Design review of a minibinder for the Paramecium cyclin-dependent kinases regulatory subunit

A phenylalanine sits on a loop of the target, its oily ring directly ahead of three acidic residues in a row. That target is the cyclin-dependent kinases regulatory subunit from Paramecium, and the binder is a 92-residue minibinder.

Target sequence: MEQNLDEKMYAIDQKQKDKFPLTNQISQDFEDDTHIYRIIRLGRESVRLMQEFKWEKKLLKEEEWRRLRVYQRRGWLHYAIFEKEPYVLLFKRKITKNKRS

Starting binder sequence: MLEVEVIIEGEKIRIEIDDEKVEKIRKGNGFKSGARFLEYLAEQAKKPDSRKLLEKLIRLKNASEAVEKIADKIDEAVKSGKKFVEVEIEAN

This is the structural model for those sequences.
């Protein structure tokens, strides 16, 4: 356990207020013929968790992005990483073919 | 405002960065990253050309690299006082 954790957490919180939203921000969905796409900007707690886990440079499996408190239906694939801002996640999901018309 | 022309797979798509955003970039609150440019496009998706550009970019295997290049070019162009910028994207 780090002895100066409270001081580090305070400094991180001040810096993160200027950089990160309070909560996860989810874009509208976009689609092509085969997939639906979604952009999620991680909020402060999710960013802190990602930094703690050191996951800034890996594509996350479902159980991993759920541990970052990203809450969405099953089937979303994290498929791209932004090098300059790894806390923005690109997701895609296959379109089901069971349309009503 | 700033006109941005993106060339992808030989297709030219032109969008406009509105005056409010241009002023923010000039004052140091630029896109700073491709992810923020992509989010801007998503907010502008009611405009057909913005939606078309977003859909072409998000499908690319090199999507993150492409949007980073566009964001950098836009921020640079605004800071240089330009009113037009052209960016060519090589699709994989």
């Amino acid at each position: 356990m780090e002895q100066n954790l409270d001081e580090k957490m305070y400094a991180i919180d001040q810096k993160q207020k200027d950089k990160f939203p309070l909560t996860n921000q989810i874009s509208q969905d976009f689609e092509d013929d085969t997939h639906i796409y979604r952009i999620i900007r991680l909020g402060r707690e999710s960013v802190r968790l990602m930094q703690e886990f050191k996951w800034e440079k890996k594509l996350l499996k479902e159980e991993e992005w759920r541990r970052l408190r990203v809450y969405q239906r099953r089937g979303w694939l994290h498929y791209a990483i932004f090098e300059k801002e790894p806390y923005v996640l690109l997701f895609k999901r296959k379109i089901t073919k069971n349309k009503r018309s | 405002m700033l006109e941005v022309e993106v060339i992808i797979e030989g297709e030219k798509i032109r969008i406009e960065i509105d005056d409010e955003k241009v002023e923010k970039i000039r004052k140091g609150n630029g896109f700073k990253s491709g992810a923020r440019f992509l989010e801007y496009l998503a907010e502008q998706a009611k405009k057909p050309d913005s939606r078309k550009l977003l859909e072409k970019l998000i499908r690319l295997k090199n999507a993150s690299e492409a949007v980073e290049k566009i964001a950098d070019k836009i921020d640079e162009a605004v800071k240089s006082g330009k009113k037009f910028v052209e960016v060519e994207i090589e699709a994989n």

All structures here are predicted, and every binding outcome is computed from them rather than measured. Each round mutates the running best, which at first is the starting binder. Mutations are always in the binder, and the target's residues are identified as such.

Round 1. V67E puts an acid in place of a small hydrophobic residue on helix 4. The starting binder has no reliable placement on the target, so V67 has no assignable contacts. The computed outcome is negative for binding, and the mutation is dropped. The variant also fails to settle on the target, so contacts cannot explain the decline.

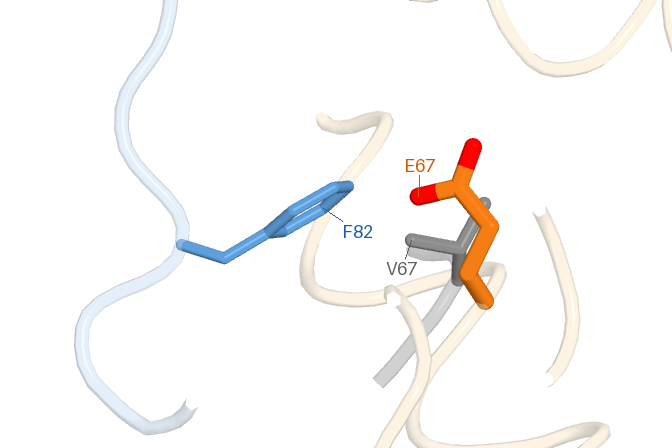
V67E near target F82, with the old side chain in gray, the new one in orange and target residues in blue. The close-ups each come from a single predicted structure, whose polar contacts are dashed; the description keeps to bonds found in a majority of the models.

Round 2. V4I enlarges a side chain on strand 1, R36E reverses a charge on helix 2, and A45R adds a charge in a loop. None of the old residues has a known partner. Carrying these mutations, the binder is predicted to attach about as firmly as before, and the starting sequence stays. Its placement remains uncertain, and the three effects could be individually small or could cancel.

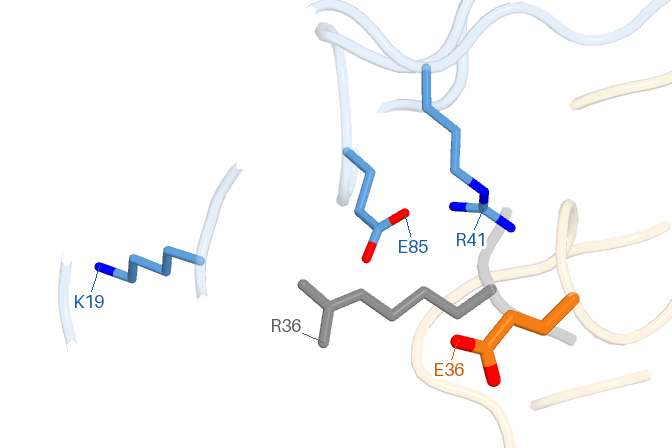
R36E with target K19, R41 and E85.

Round 3. R36D puts a short acid on helix 2, while I58L and V67L put leucines on helices 3 and 4. Again there are no earlier contacts to compare. Predicted affinity is far higher, and this variant becomes the running best. The binder now has a defined pose. D36 forms a salt bridge with target R41, although it lies near the like charge of target E85. L58 nestles against target F30, Y37 and L90 and makes a backbone hydrogen bond to target Y79, while L67 rests on target F82. Charge pairing and better hydrophobic fit probably cooperate, but no single mutation can take the credit.

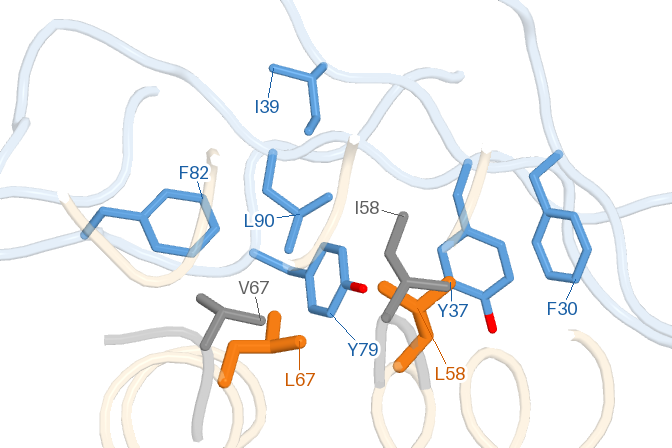
I58L and V67L with target F30, Y37, I39, Y79, F82 and L90.

Round 4. E55D and R59K shorten two helix 3 residues that lie against target D32, and E68L replaces a helix 4 acid that grazes target K84. The variant's modelled binding underperforms the running best, so it is set aside. D55 only brushes target E31 and D32, K59 pairs with target D33, and L68 lies against target K84. Binder L38 gains contact with target F30, but L58 loses target L90 and its hydrogen bond to target Y79. The new contacts may not make up for the poorer seating of L58.

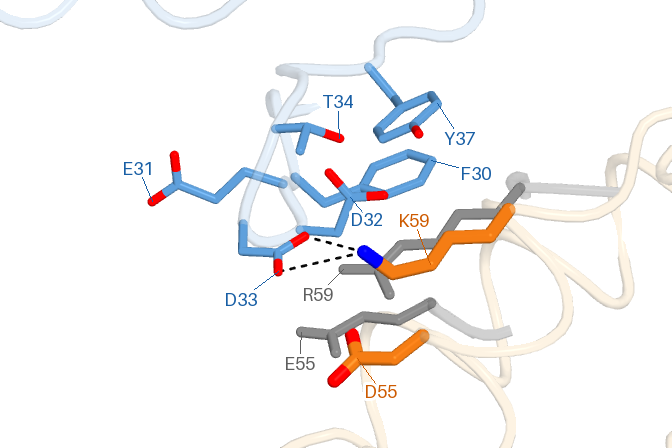
R59K and E55D with target F30, E31, D32, D33, T34 and Y37.

Round 5. L67W puts a much larger aromatic side chain where leucine meets target F82. The predicted hold on the target loosens, and leucine stays. W67 still meets target F82, but on helix 3, L54 loses target F30 and L58 loses target L90. The extra bulk seems to disturb packing elsewhere without adding a new partner.

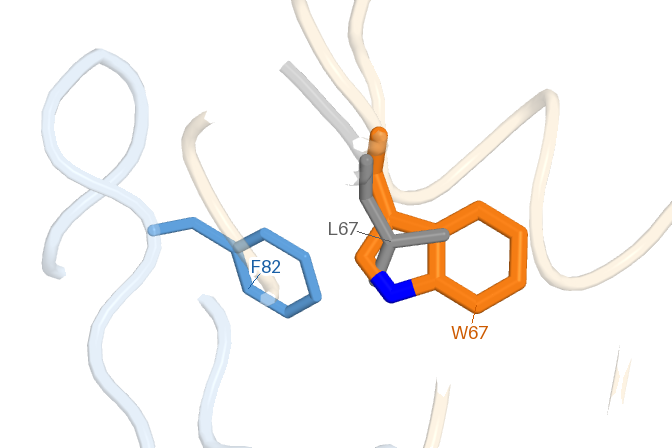
L67W beside target F82.

Round 6. L58E introduces a charge at the helix 3 position that contacts target F30, Y37, Y79 and L90. If the binder takes it on, engagement is expected to be severely impaired, so L58 is kept. The variant has no dependable pose. The likely reason is that a carboxylate must shed water to enter this hydrophobic patch and finds no positive charge there in return.

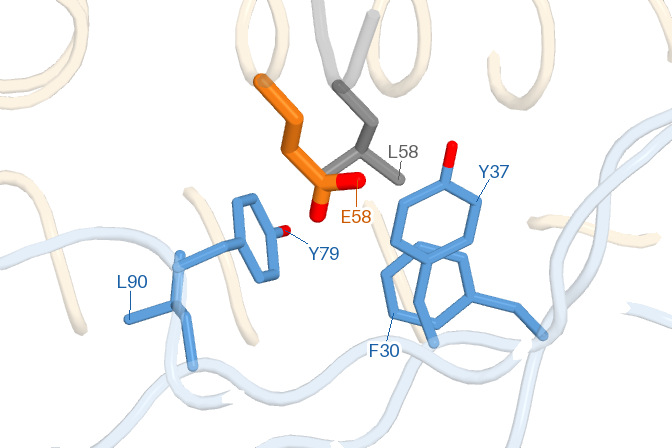
L58E with target F30, Y37, Y79 and L90.

Round 7. D36E lengthens the acid paired with target R41. On helix 4, E68Q neutralizes a residue that grazes target K84, and D72L removes the acid that forms a salt bridge with that lysine. The computed outcome is strongly negative for binding, and none is kept. The binder can no longer be placed reliably. Disturbing the pairings with both basic residues is a plausible cause, though the mutations cannot be separated.

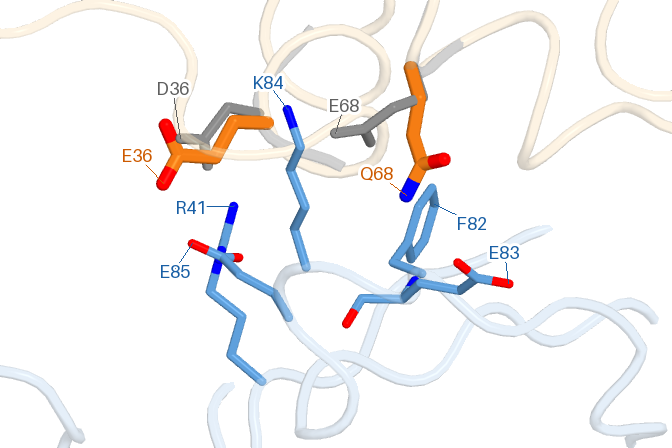
E68Q and D36E, with the variant laid onto the earlier design's pose, near target R41, F82, E83, K84 and E85.

Round 8. D36E now comes with E39A and E68L. D36 and E39, on helix 2, both pair with target R41; E39 also lies against target I39, and E68 skims target K84. Carrying these mutations, the binder is predicted to attach far less firmly, and the running best stands. No clear pose emerges. Altering both acids at target R41 may be responsible. D36E is shared with round 7, but neither round isolates it.

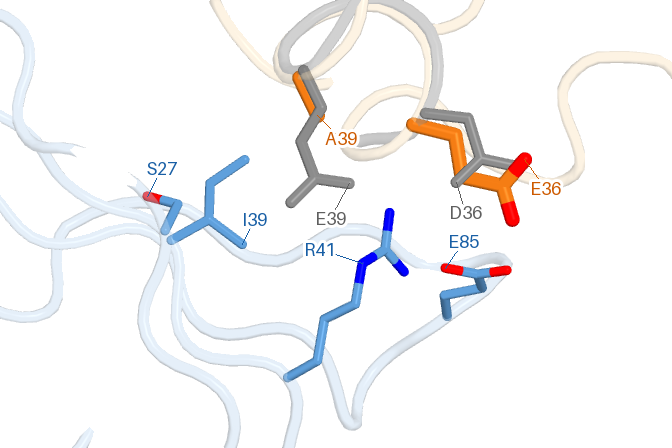
E39A and D36E, with the variant laid onto the earlier design's pose, near target S27, I39, R41 and E85.

Round 9. E68Y alone replaces the helix 4 acid that lightly touches target K84. Predicted affinity is far lower than that of the running best, so E68 stays. The tyrosine lies against target K84, but the binder shifts, breaking the salt bridge from D72 to that lysine and the contact of binder K32 with target E85. The ring appears to gain local contact at the cost of the surrounding polar arrangement. A light contact is evidently no guarantee that a position is free to change.

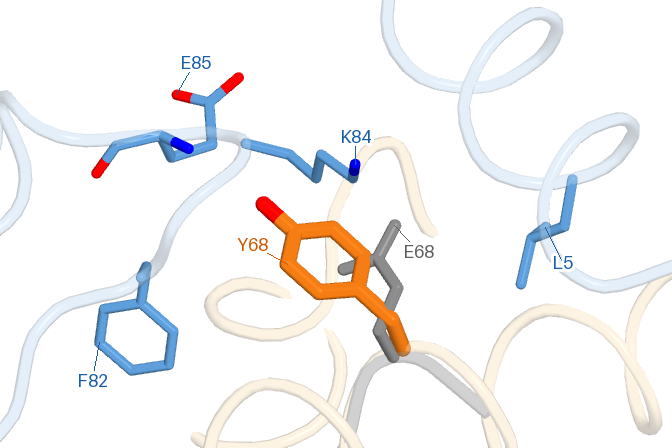
E68Y, with the old binder laid onto the new pose, near target L5, F82, K84 and E85.

Round 10. D36Y replaces the helix 2 acid that pairs with target R41 and sits near target E85. In the prediction, the variant underperforms the running best, and it is dropped. Y36 leans on target R41 without a salt bridge. Binder K32 loses target E85, and L58 loses its contacts with target Y79 and L90. This suggests that the small acid's charge pairing is worth more than relief from the nearby repulsion.

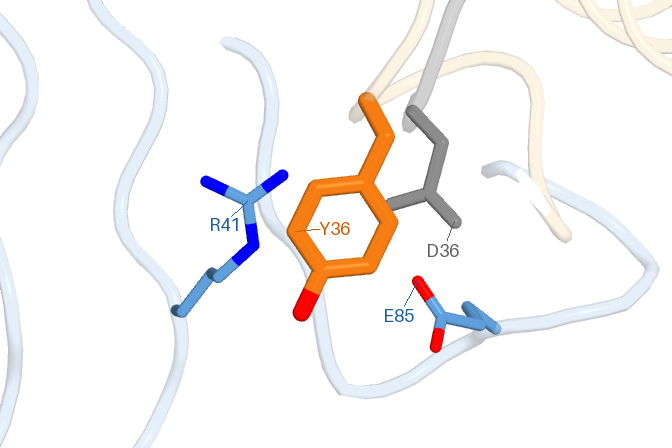
D36Y with target R41 and E85.

Round 11. R51V shortens a helix 3 residue that hydrogen bonds to the backbone of target E31. The modelled hold loosens sharply, and R51 is retained. The variant finds no settled position. Valine's side chain cannot donate that hydrogen bond, and it gives up a positive charge beside an acidic target loop; either loss could matter, as could valine's weaker preference for helices.

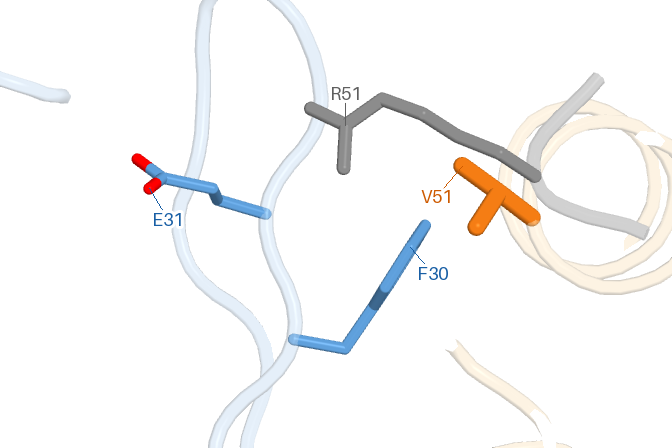
R51V with target F30 and E31.

Round 12. G34Y adds a ring on helix 2 where glycine just reaches target F82. L58M changes the leucine set against target F30, Y37 and L90, and D72E lengthens the acid paired with target K84. With all three, predicted engagement is greatly impaired, and none carries forward. There is no trustworthy pose to inspect. Crowding by the tyrosine is plausible, but the two milder substitutions may also spoil the fit.

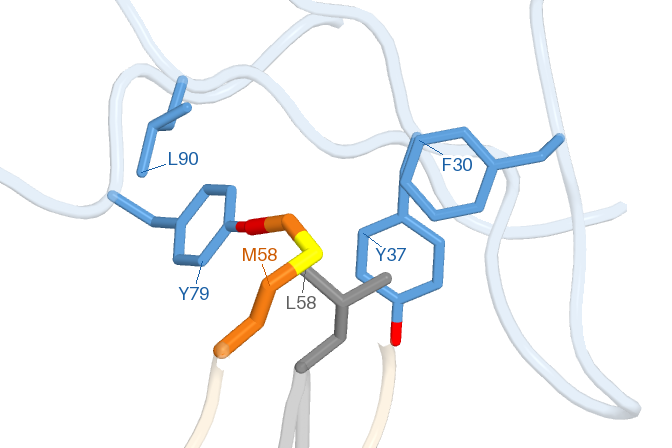
L58M with target F30, Y37, Y79 and L90.

Round 13. L38F enlarges a helix 2 residue that makes only glancing contact with target I39, F82 and L90. The computed outcome is strongly positive for binding, and the variant becomes the running best. F38 packs along the target strand bearing Y37, R38 and I39. Binder E68 gains a hydrogen bond to the backbone of target K84, and D36 no longer sits close to target E85, though binder K32 loses its contact there. The ring probably fills space that leucine leaves open and improves the seating of the binder. As the only mutation, it earns the credit.

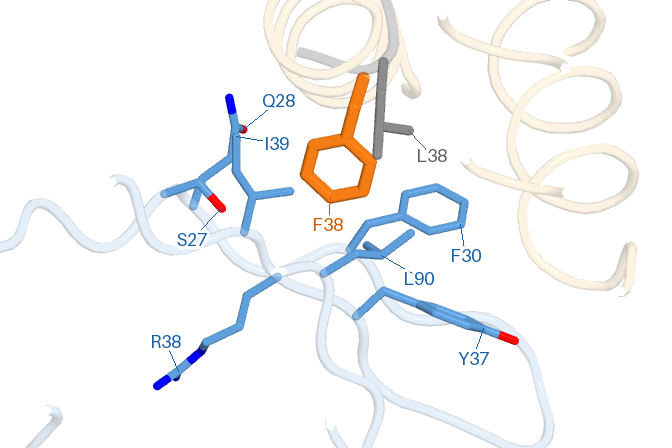
L38F with target S27, Q28, F30, Y37, R38, I39 and L90.

Round 14. E39W replaces an acid that pairs with target R41 and lies against target S27 and I39. E43L changes a helix 2 residue grazing target Q28. S64A removes a hydroxyl on helix 4, where serine bonds to the backbone of target I81 and touches target F82. The binder is expected to attach far less firmly, so all three are dropped. W39 keeps the packing but has no salt bridge, L43 has no consistent partner, and A64 touches target A80, I81 and F82 without the hydrogen bond. Binder R59 also loses a salt bridge with target D33. Added hydrophobic surface apparently cannot replace these polar links.

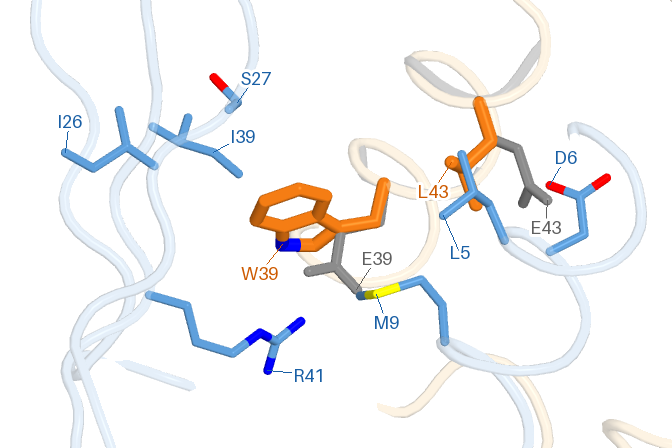
E39W and E43L, with the old binder laid onto the new pose, near target L5, D6, M9, I26, S27, I39 and R41.

Round 15. E43V changes the residue grazing target Q28, E55K reverses a charge lying against target F30 and D32, and L58P puts proline at the leucine in the hydrophobic patch. Modelled affinity is far lower, and the running best is unchanged. V43 makes no lasting contact, while K55 touches target D32 and pairs with target D33. P58 retains only target Y37. Binder R51 loses target F30 and E31, and F38 loses target R38. Proline is the likeliest cause, since it offers less surface and can distort helix 3, but it is not tested alone.

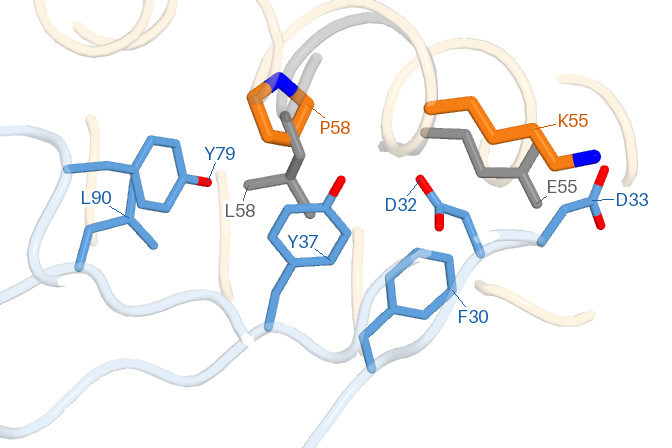
L58P and E55K with target F30, D32, D33, Y37, Y79 and L90.

Round 16. E39K reverses the charge of the helix 2 residue that pairs with target R41 and rests on target S27 and I39. The variant's predicted binding falls far short of the running best, and E39 stays. No reliable pose remains. Lysine presumably turns attraction to target R41 into repulsion. A need for the acid also fits rounds 8 and 14, where alanine and tryptophan replace it alongside other mutations.

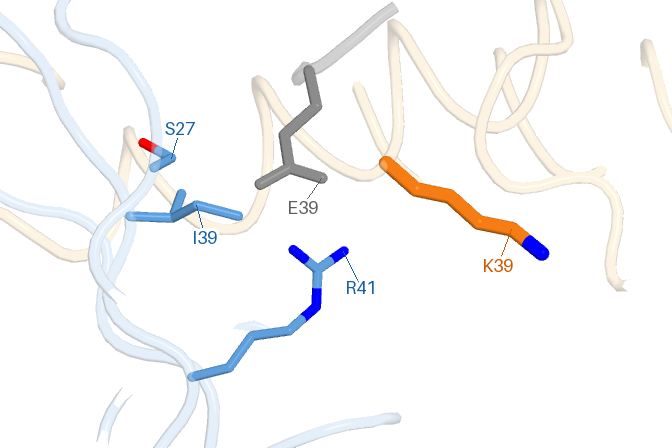
E39K, with the variant laid onto the earlier design's pose, near target S27, I39 and R41.

Round 17. E43V alone replaces the helix 2 acid that skims target Q28. The computed hold is essentially unchanged, and the running best keeps E43. Valine touches target Q28 just as lightly, suggesting that this position contributes little. The decline in round 15 therefore more likely comes from E55K, L58P or both.

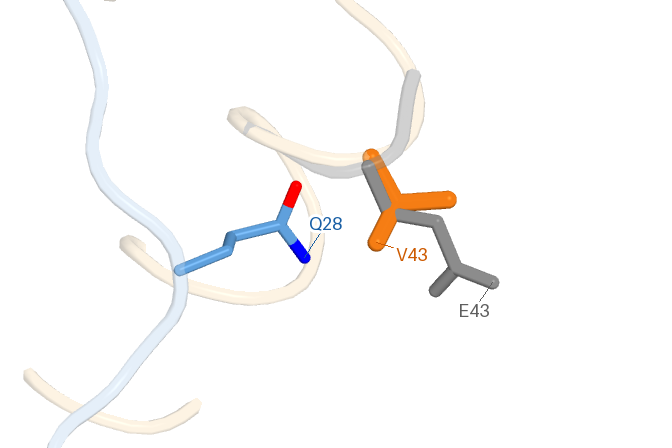
E43V beside target Q28.

The best design overall comes from round 13 and carries R36D, L38F, I58L and V67L. It is predicted to bind far better than the starting binder, and its interface is modelled with confidence.

Final binder sequence: MLEVEVIIEGEKIRIEIDDEKVEKIRKGNGFKSGADFFEYLAEQAKKPDSRKLLEKLLRLKNASEALEKIADKIDEAVKSGKKFVEVEIEAN

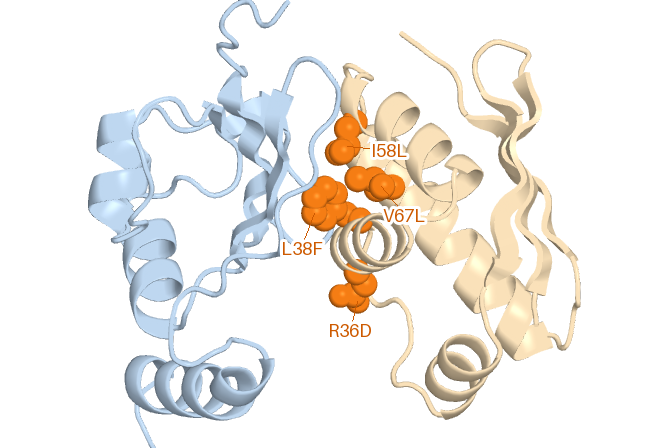
The whole final complex, with the target in pale blue, the binder in pale orange and the side chains that differ from the start as orange spheres.

The predictions favor a closely fitted hydrophobic center. Binder L58 sits against target F30, Y37 and L90, F38 covers the target strand from Y37 to I39, and L67 meets target F82. Size matters position by position: an aromatic ring does much better than leucine at 38, whereas leucine does better than tryptophan at 67. Binder A45, R51, L54 and E55 also gather around target F30, the phenylalanine ahead of the acidic run.

Around that center, the predictions favor complementary charges and hydrogen bonds to the target backbone. Binder D36 and E39 pair with target R41, D72 with target K84, and R59 with target D32 and D33. Binder R51 bonds to the backbone at target E31, S64 at target I81, and E68 at target E83 and K84. Single mutations support the residues at 36, 39, 51 and 68, while the evidence for 59, 64 and 72 comes only from combined changes and modelled contacts. Position 43 tolerates valine. The changes to avoid, on these predictions, are an acid or probably a proline at 58, a positive charge at 39, a short hydrophobic residue at 51, and bulky aromatics at 36, 67 or 68.